Mutating a nanobody against a Bacillus DUF2314 protein

Our target is a DUF2314 domain-containing protein from Bacillus: MTWYLDNVYELNKEAPYTFYLPSSEVLEKLKVGDLVKLIFVSKNEEEDGFNGERMWVEIIERNEKKFVGELSNEPYRLDLKIGDKISFGMENICGARRSRVSNAGA

Our starting nanobody, numbered sequentially along its chain, is: QVQLVESGGGLVQTGGSLRLSCAASGRSLSNYVMGWFRQAPGKEREFVSSISWIGGSTFYANSVKGRFTISRDNAKNTVYLQMNSLKAEDTAVYYCAADDGSGIPYIREEFYEYWGQGTQVTVSS

This is the structural model for those sequences.
Amino acid sequence: MTWYLDNVYELNKEAPYTFYLPSSEVLEKLKVGDLVKLIFVSKNEEEDGFNGERMWVEIIERNEKKFVGELSNEPYRLDLKIGDKISFGMENICGARRSRVSNAGA
Amino acid sequence: QVQLVESGGGLVQTGGSLRLSCAASGRSLSNYVMGWFRQAPGKEREFVSSISWIGGSTFYANSVKGRFTISRDNAKNTVYLQMNSLKAEDTAVYYCAADDGSGIPYIREEFYEYWGQGTQVTVSS
Repeated sequence: MTWYLDNVYELNKEAPYTFYLPSSEVLEKLKVGDLVKLIFVSKNEEEDGFNGERMWVEIIERNEKKFVGELSNEPYRLDLKIGDKISFGMENICGARRSRVSNAGA
Repeated sequence: QVQLVESGGGLVQTGGSLRLSCAASGRSLSNYVMGWFRQAPGKEREFVSSISWIGGSTFYANSVKGRFTISRDNAKNTVYLQMNSLKAEDTAVYYCAADDGSGIPYIREEFYEYWGQGTQVTVSS
């Protein structure tokens, strides 16, 4: 595996005034069909200063604090494709978006 | 916090040209993907064009390819859409959008965090 998901709790700890986390309420309400933004970090060091990609993943499975999603962007430098399955936890989520598919009674 | 303001819309005859501008304020968007979407009356909002921040890669909907050109001026914190050879079916409200993500081609509107209010483009025969 040539990449890993960054830990947003560690990023927030290092930069508390500039790197914000989704609220616990947002995270608790995440469901199948929602989009989350994850930070994919290349394990290969790059000299051009470009070392991570923030990409959208659509949740297809949730078990408490663990998720499986499908990659919704094709990365610039990583060997990943749209539709690839990504396993992640709460500690990996830097952003969230409600699906634009029907929001019945929200 | 980012604000996007479109301008340059208006009434133009078929075959004419317009240049839309989207000025950003609040922070520099040099590391943002910028996009244009449009919505015609009674239709869903659709992707028009996007420009990445890495390498400046551009993407176009098939319906506008060869007629529209997206560009950006990071010094002015502004993105442009040059629209040539306009057709009646180009009539729509055009929206500018931005997101701090990467990846390509960035064609889904759900990927974009920030949106402008839109500018009307009307193409008359």

All the structures and binding outcomes here are computed predictions, and none comes from an experiment.

We begin with G103H in the binder's CDR3 loop, where glycine brushes the target's E53, N73 and E74. Predicted affinity falls far below that of the starting design, which we keep. The variant cannot be placed reliably on the target, perhaps because this spot has no room for a ring.

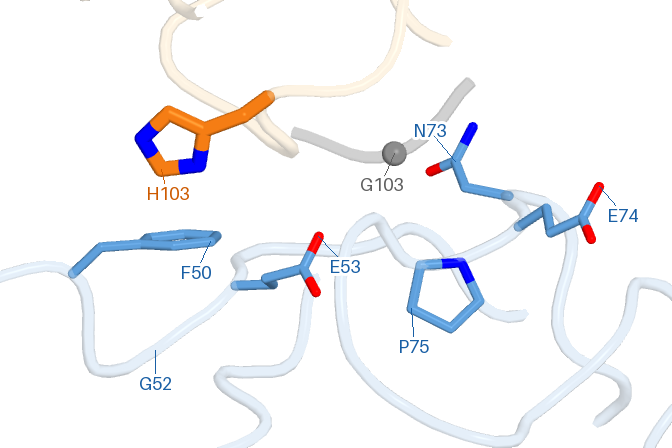
G103H, laid onto the earlier pose near target E53, N73 and E74, with the old residue gray, the new one orange and the target blue. In every panel, a dashed line is a polar contact in that particular model; a bond that most other predictions lack is treated as absent in the text.

Next comes I107D, at a CDR3 position with no lasting target contact. With aspartate installed, we expect a better binder, and this becomes the best design so far. The aspartate makes no lasting contact either, so the contacts leave the gain unexplained.

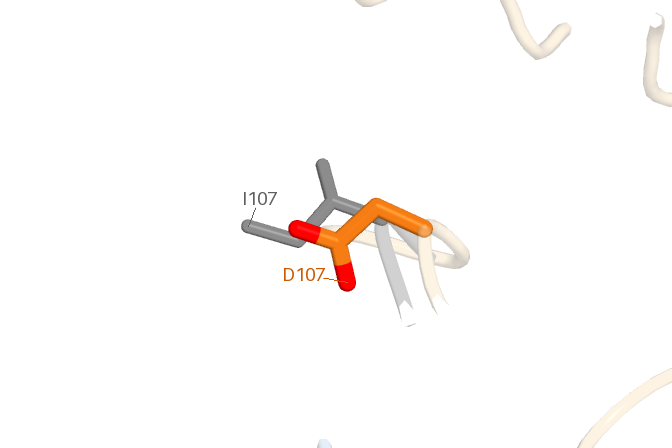
I107D, with no target residue close enough to draw.

Now take W53R, Y106I and E109W together. W53, in CDR2, rests against target F50; Y106 hydrogen-bonds to target W56 and lies against it and N73; E109 forms a salt bridge with target R100. Predicted binding strength shrinks sharply, and we drop all three. No reliable arrangement emerges, and any of those side chains might be the one that is missed.

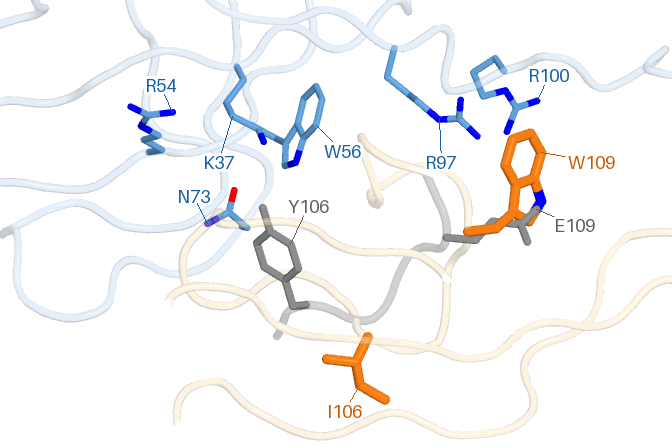
E109W and Y106I, with target W56, N73, R97 and R100.

What about I104N? This isoleucine lies against target E74, and their backbones share a hydrogen bond. The variant is predicted to bind more loosely, so isoleucine stays. Asparagine keeps both contacts, but the surrounding loop changes partners. Binder D99 gains bonds to target W56 and R97, while S102 loses its bond to target E53 and Y106 lets go of target W56. Those losses may outweigh the gains.

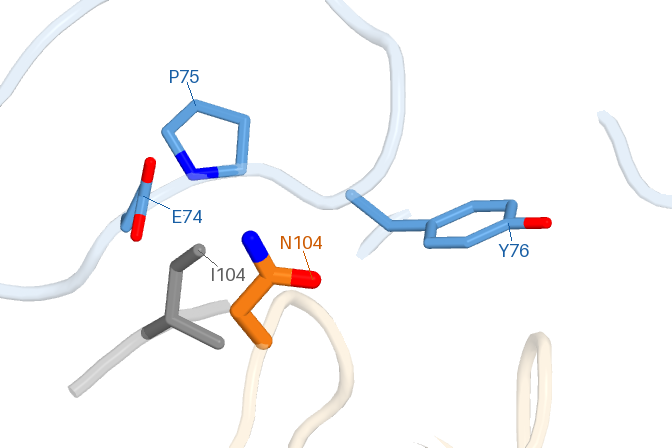
I104N, with target E74, P75 and Y76.

Over in CDR2, G55K replaces a glycine that has no regular partner on the target. Applied to the best design so far, it is roughly neutral for predicted binding and is not kept. The lysine finds no partner either, which probably explains the small effect.

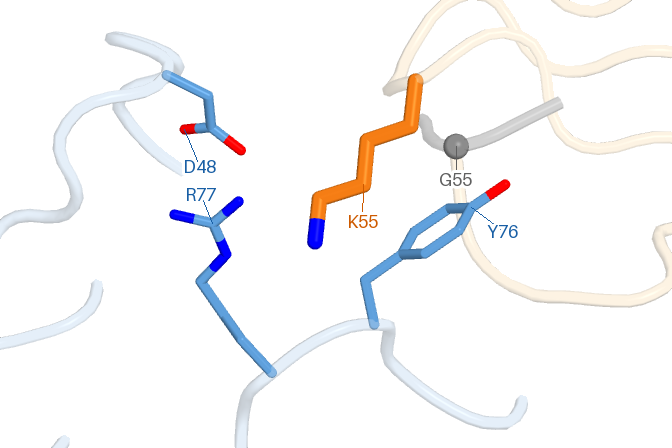
G55K, with target D48, Y76 and R77.

The next trial combines S57G, F111P and E113L. S57 grazes target Y76, E113 grazes target R97, and F111 nestles against target L35, W56 and S72. Predicted affinity stands far below that of the best design so far, and we discard the set. There is no dependable pose. Trading an interface ring for a backbone-constraining proline is a plausible cause, though the trial does not isolate it.

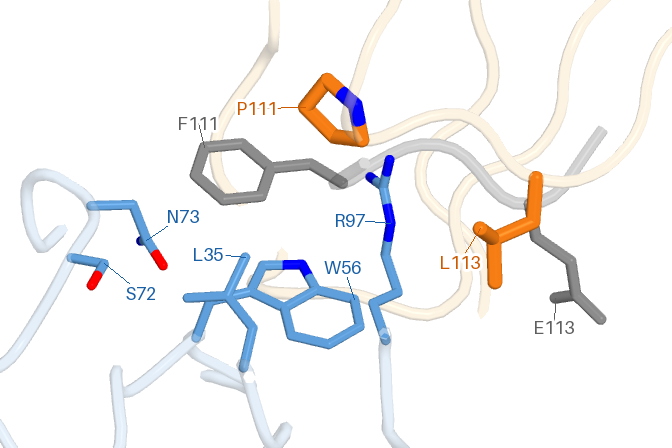
F111P and E113L, with target L35, W56, S72 and R97.

Consider S102G, E109D and E113K. S102 hydrogen-bonds to target E53 and pairs backbones with target R54, E109 bridges to target R100, and E113 skims target R97. With these installed, the binder is predicted to be weaker, so we move on without them. Glycine keeps the backbone pairing and bonds to target N73, but has no hydroxyl for E53. The shorter D109 loses the salt bridge, K113 remains marginal, and binder Y106 leaves target W56. The cost may be shared among these changes.

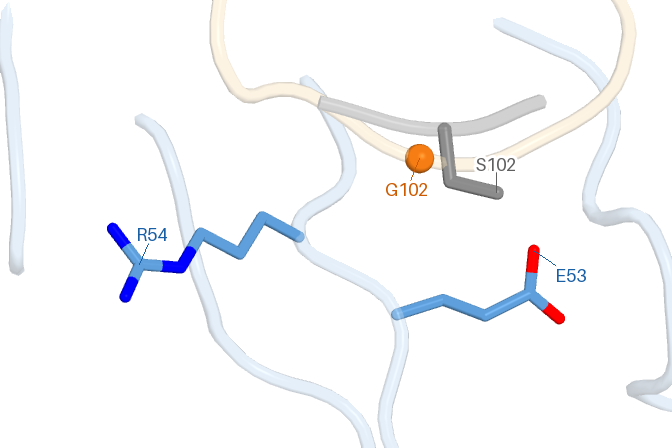
S102G, with target E53 and R54.

S57T adds a methyl group to the CDR2 serine that grazes target Y76. Predicted binding strength holds about steady, and serine stays. Threonine touches that tyrosine just as lightly, suggesting that the extra methyl has little to grip.

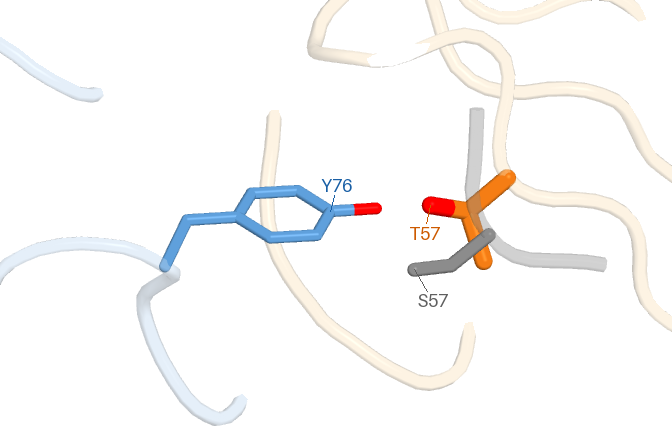
S57T, with target Y76.

Now we try D99R, G103L and F111L. D99 forms a salt bridge with target K37, G103 brushes target E53 and N73 through P75, and F111 covers target L35, W56 and S72. This variant is modelled to bind far more loosely and is set aside. Without a trustworthy pose, we can only suspect repulsion from that lysine, crowding at binder position 103, or the missing ring.

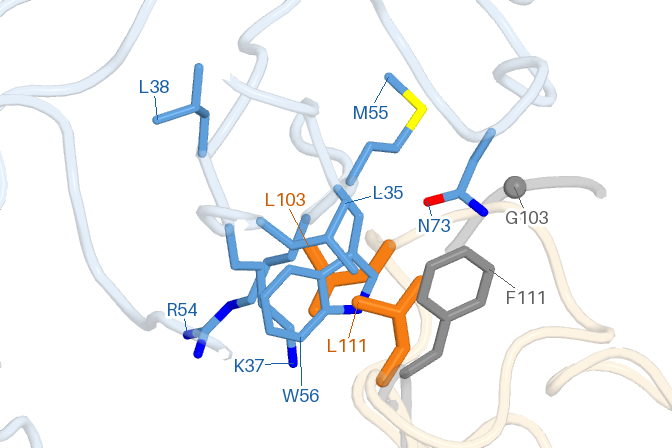
F111L and G103L, laid onto the earlier pose, with target L35, R54, W56 and N73.

S102A removes just the hydroxyl from the serine that bonds to target E53 and pairs backbones with target R54. The mutation disfavors predicted binding, so we retain serine. Alanine preserves the backbone bond and leans on target E53 and Y76, but the hydrogen bond to E53 is gone, and binder I104 no longer rests on target E74. That acidic side chain seems to prefer a hydrogen-bond donor.

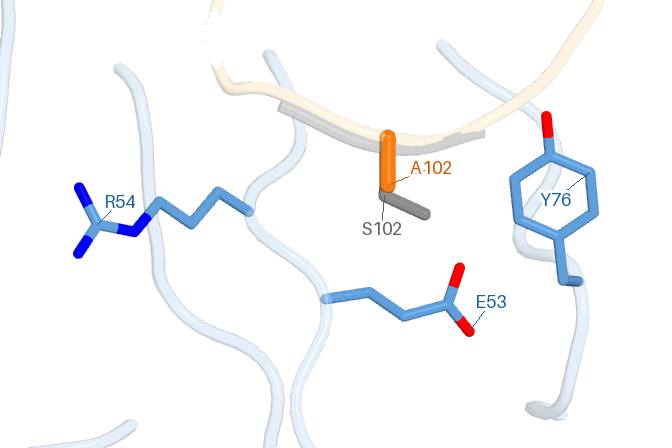
S102A, with target E53, R54 and Y76.

G55K returns, this time with I104R and F111M. G55 has no regular partner, I104 lies along target E74, and F111 meets target L35, W56 and S72. Computed affinity lands far below that of the best design so far, and none is kept. R104 gains a salt bridge to target E74, and both it and K55 reach target Y76. But K55 also nears the like-charged target R77, M111 loses target L35, and binder W53 leaves target F50. Repulsion and poorer hydrophobic contact could both contribute.

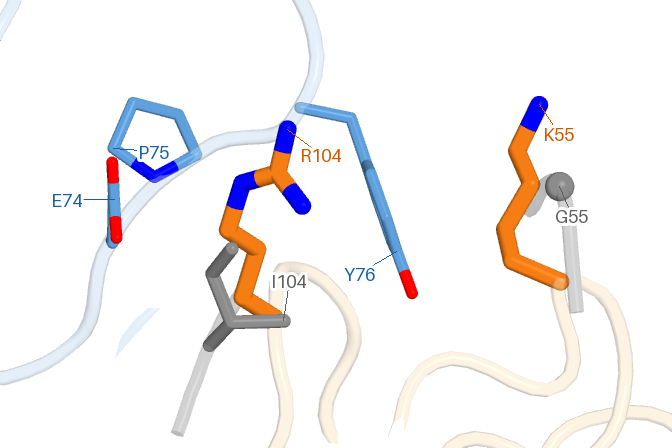
I104R and G55K, with target E74, P75 and Y76.

Y112E replaces a CDR3 tyrosine that only skims target R97. With glutamate installed, we expect a much poorer binder, so tyrosine stays. An acid near an arginine looks attractive, yet no convincing complex appears. So slight a contact cannot explain this; perhaps the ring supports the loop's own shape.

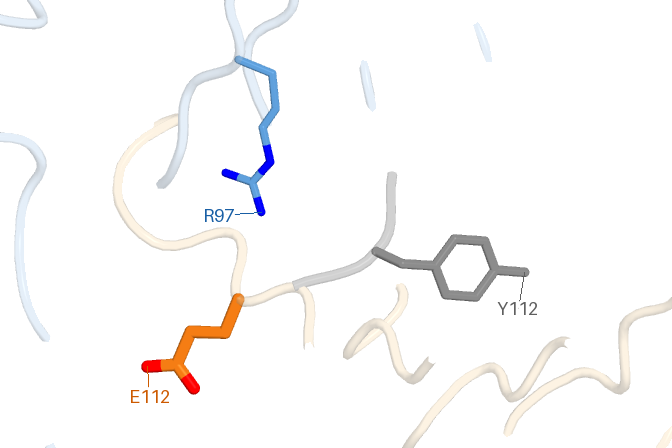
Y112E, laid onto the earlier pose, with target R97.

Next are G101Y, I104T and E109D. G101 brushes target K37 and R54, I104 lies along target E74, and E109 pairs with target R100. Predicted binding strength grows, and all three enter the best design so far. Y101 settles against target W56 and N73, which binder Y106 vacates. T104 keeps only the backbone bond, and D109 gives up the salt bridge. Elsewhere, binder R27 bonds to the backbone of target T18, and G103 to target N73. The new ring is an appealing explanation, but it is never tested alone.

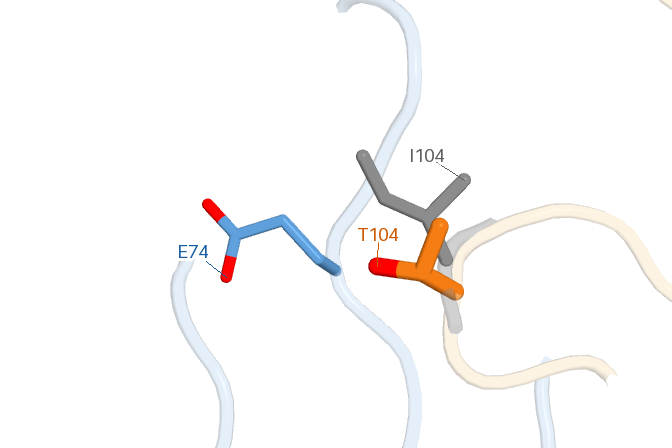
I104T, with target E74.

What about T104R, replacing the threonine that pairs backbones with target E74? It is predicted to bind about as tightly as the best design so far, and threonine stays. Arginine keeps the backbone bond and adds a salt bridge to the same glutamate, while binder Y106 bonds to target Y76. The bridge may only repay the cost of ordering a long side chain and shedding its water.

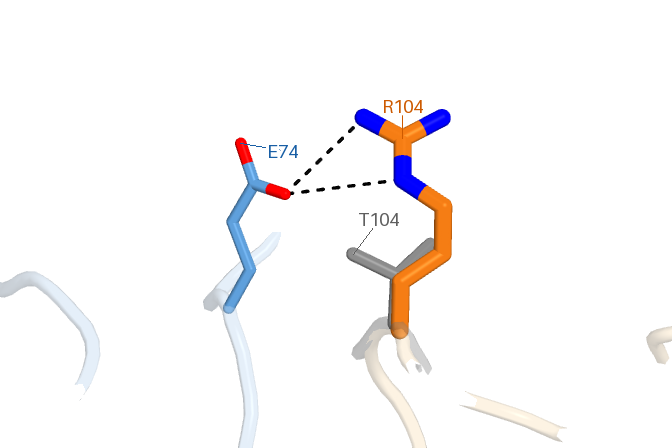
T104R, with target E74.

D99S replaces the aspartate that bridges to target K37. The mutation favors predicted binding, and we carry it forward. Serine only grazes target K37 and W56, but binder E113 now takes over the salt bridge and lies against that tryptophan, while Y106 bonds to target Y76. A small, neutral residue probably lets a better-placed acid move in.

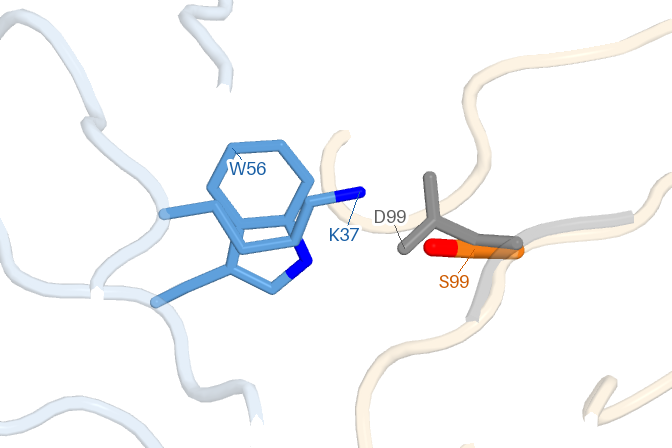
D99S, with target K37 and W56.

Now take S102D, P105L and E113H. S102 bonds to target E53 and R54 and leans on Y76; P105 brushes target S72, N73 and I82; E113 holds target K37 and W56. Predicted affinity drops far below that of the best design so far, and we discard the set. No pose is dependable, but placing an acid beside target E53 and removing one from K37 are plausible costs, as is losing the proline's rigidity.

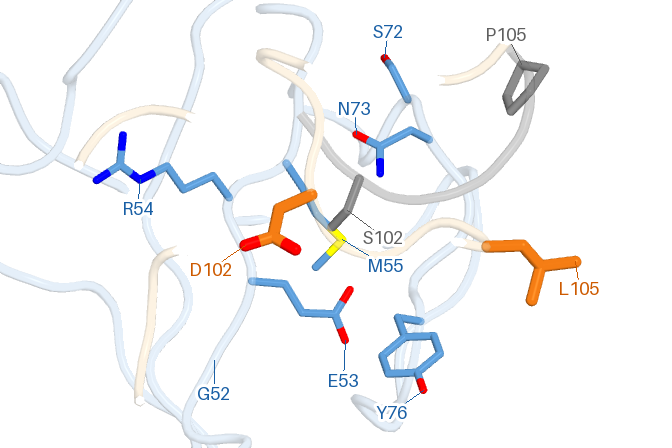
S102D and P105L, with target E53, R54, S72, N73 and Y76.

Our best design overall carries D99S, G101Y, I104T, I107D and E109D. It has a confidently modelled interface and is predicted to bind far better than the start: QVQLVESGGGLVQTGGSLRLSCAASGRSLSNYVMGWFRQAPGKEREFVSSISWIGGSTFYANSVKGRFTISRDNAKNTVYLQMNSLKAEDTAVYYCAASDYSGTPYDRDEFYEYWGQGTQVTVSS

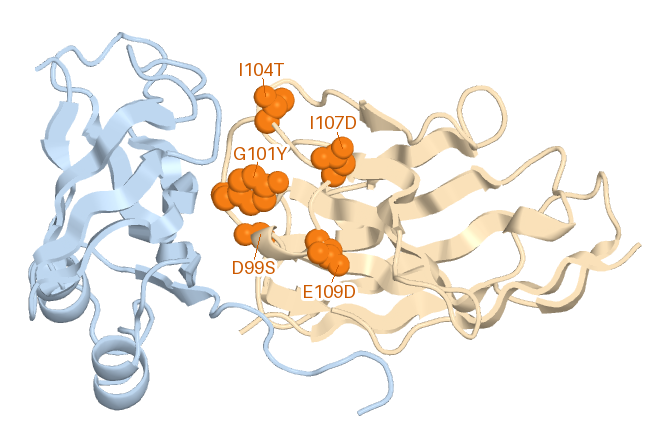
The final complex, with the target pale blue, the binder pale orange and the mutated side chains as orange spheres.

So what does this target want? The predictions favor a CDR3 whose backbone pairs with target R54 and E74 at binder positions 102 and 104, with glycine between them and serine at 102 to bond to target E53. They favor aromatic rings at 101 and 111 around target W56, and tyrosine at 112. In the modelled complex, CDR2's hydrophobic W53 and I54 cover target F50, while the acids D100 and E113 serve the target's K37 and R54 patch, helped by a small, neutral residue at binder position 99. Aspartate is preferred to isoleucine at 107, for no visible reason.

The predictions argue against bulk at binder position 103, losing the hydroxyl at 102 and placing glutamate at 112, and every combination that replaces F111 fares badly. Nor do they reward every salt bridge: a new one to target E74 makes little difference, and the best design does without the one to target R100.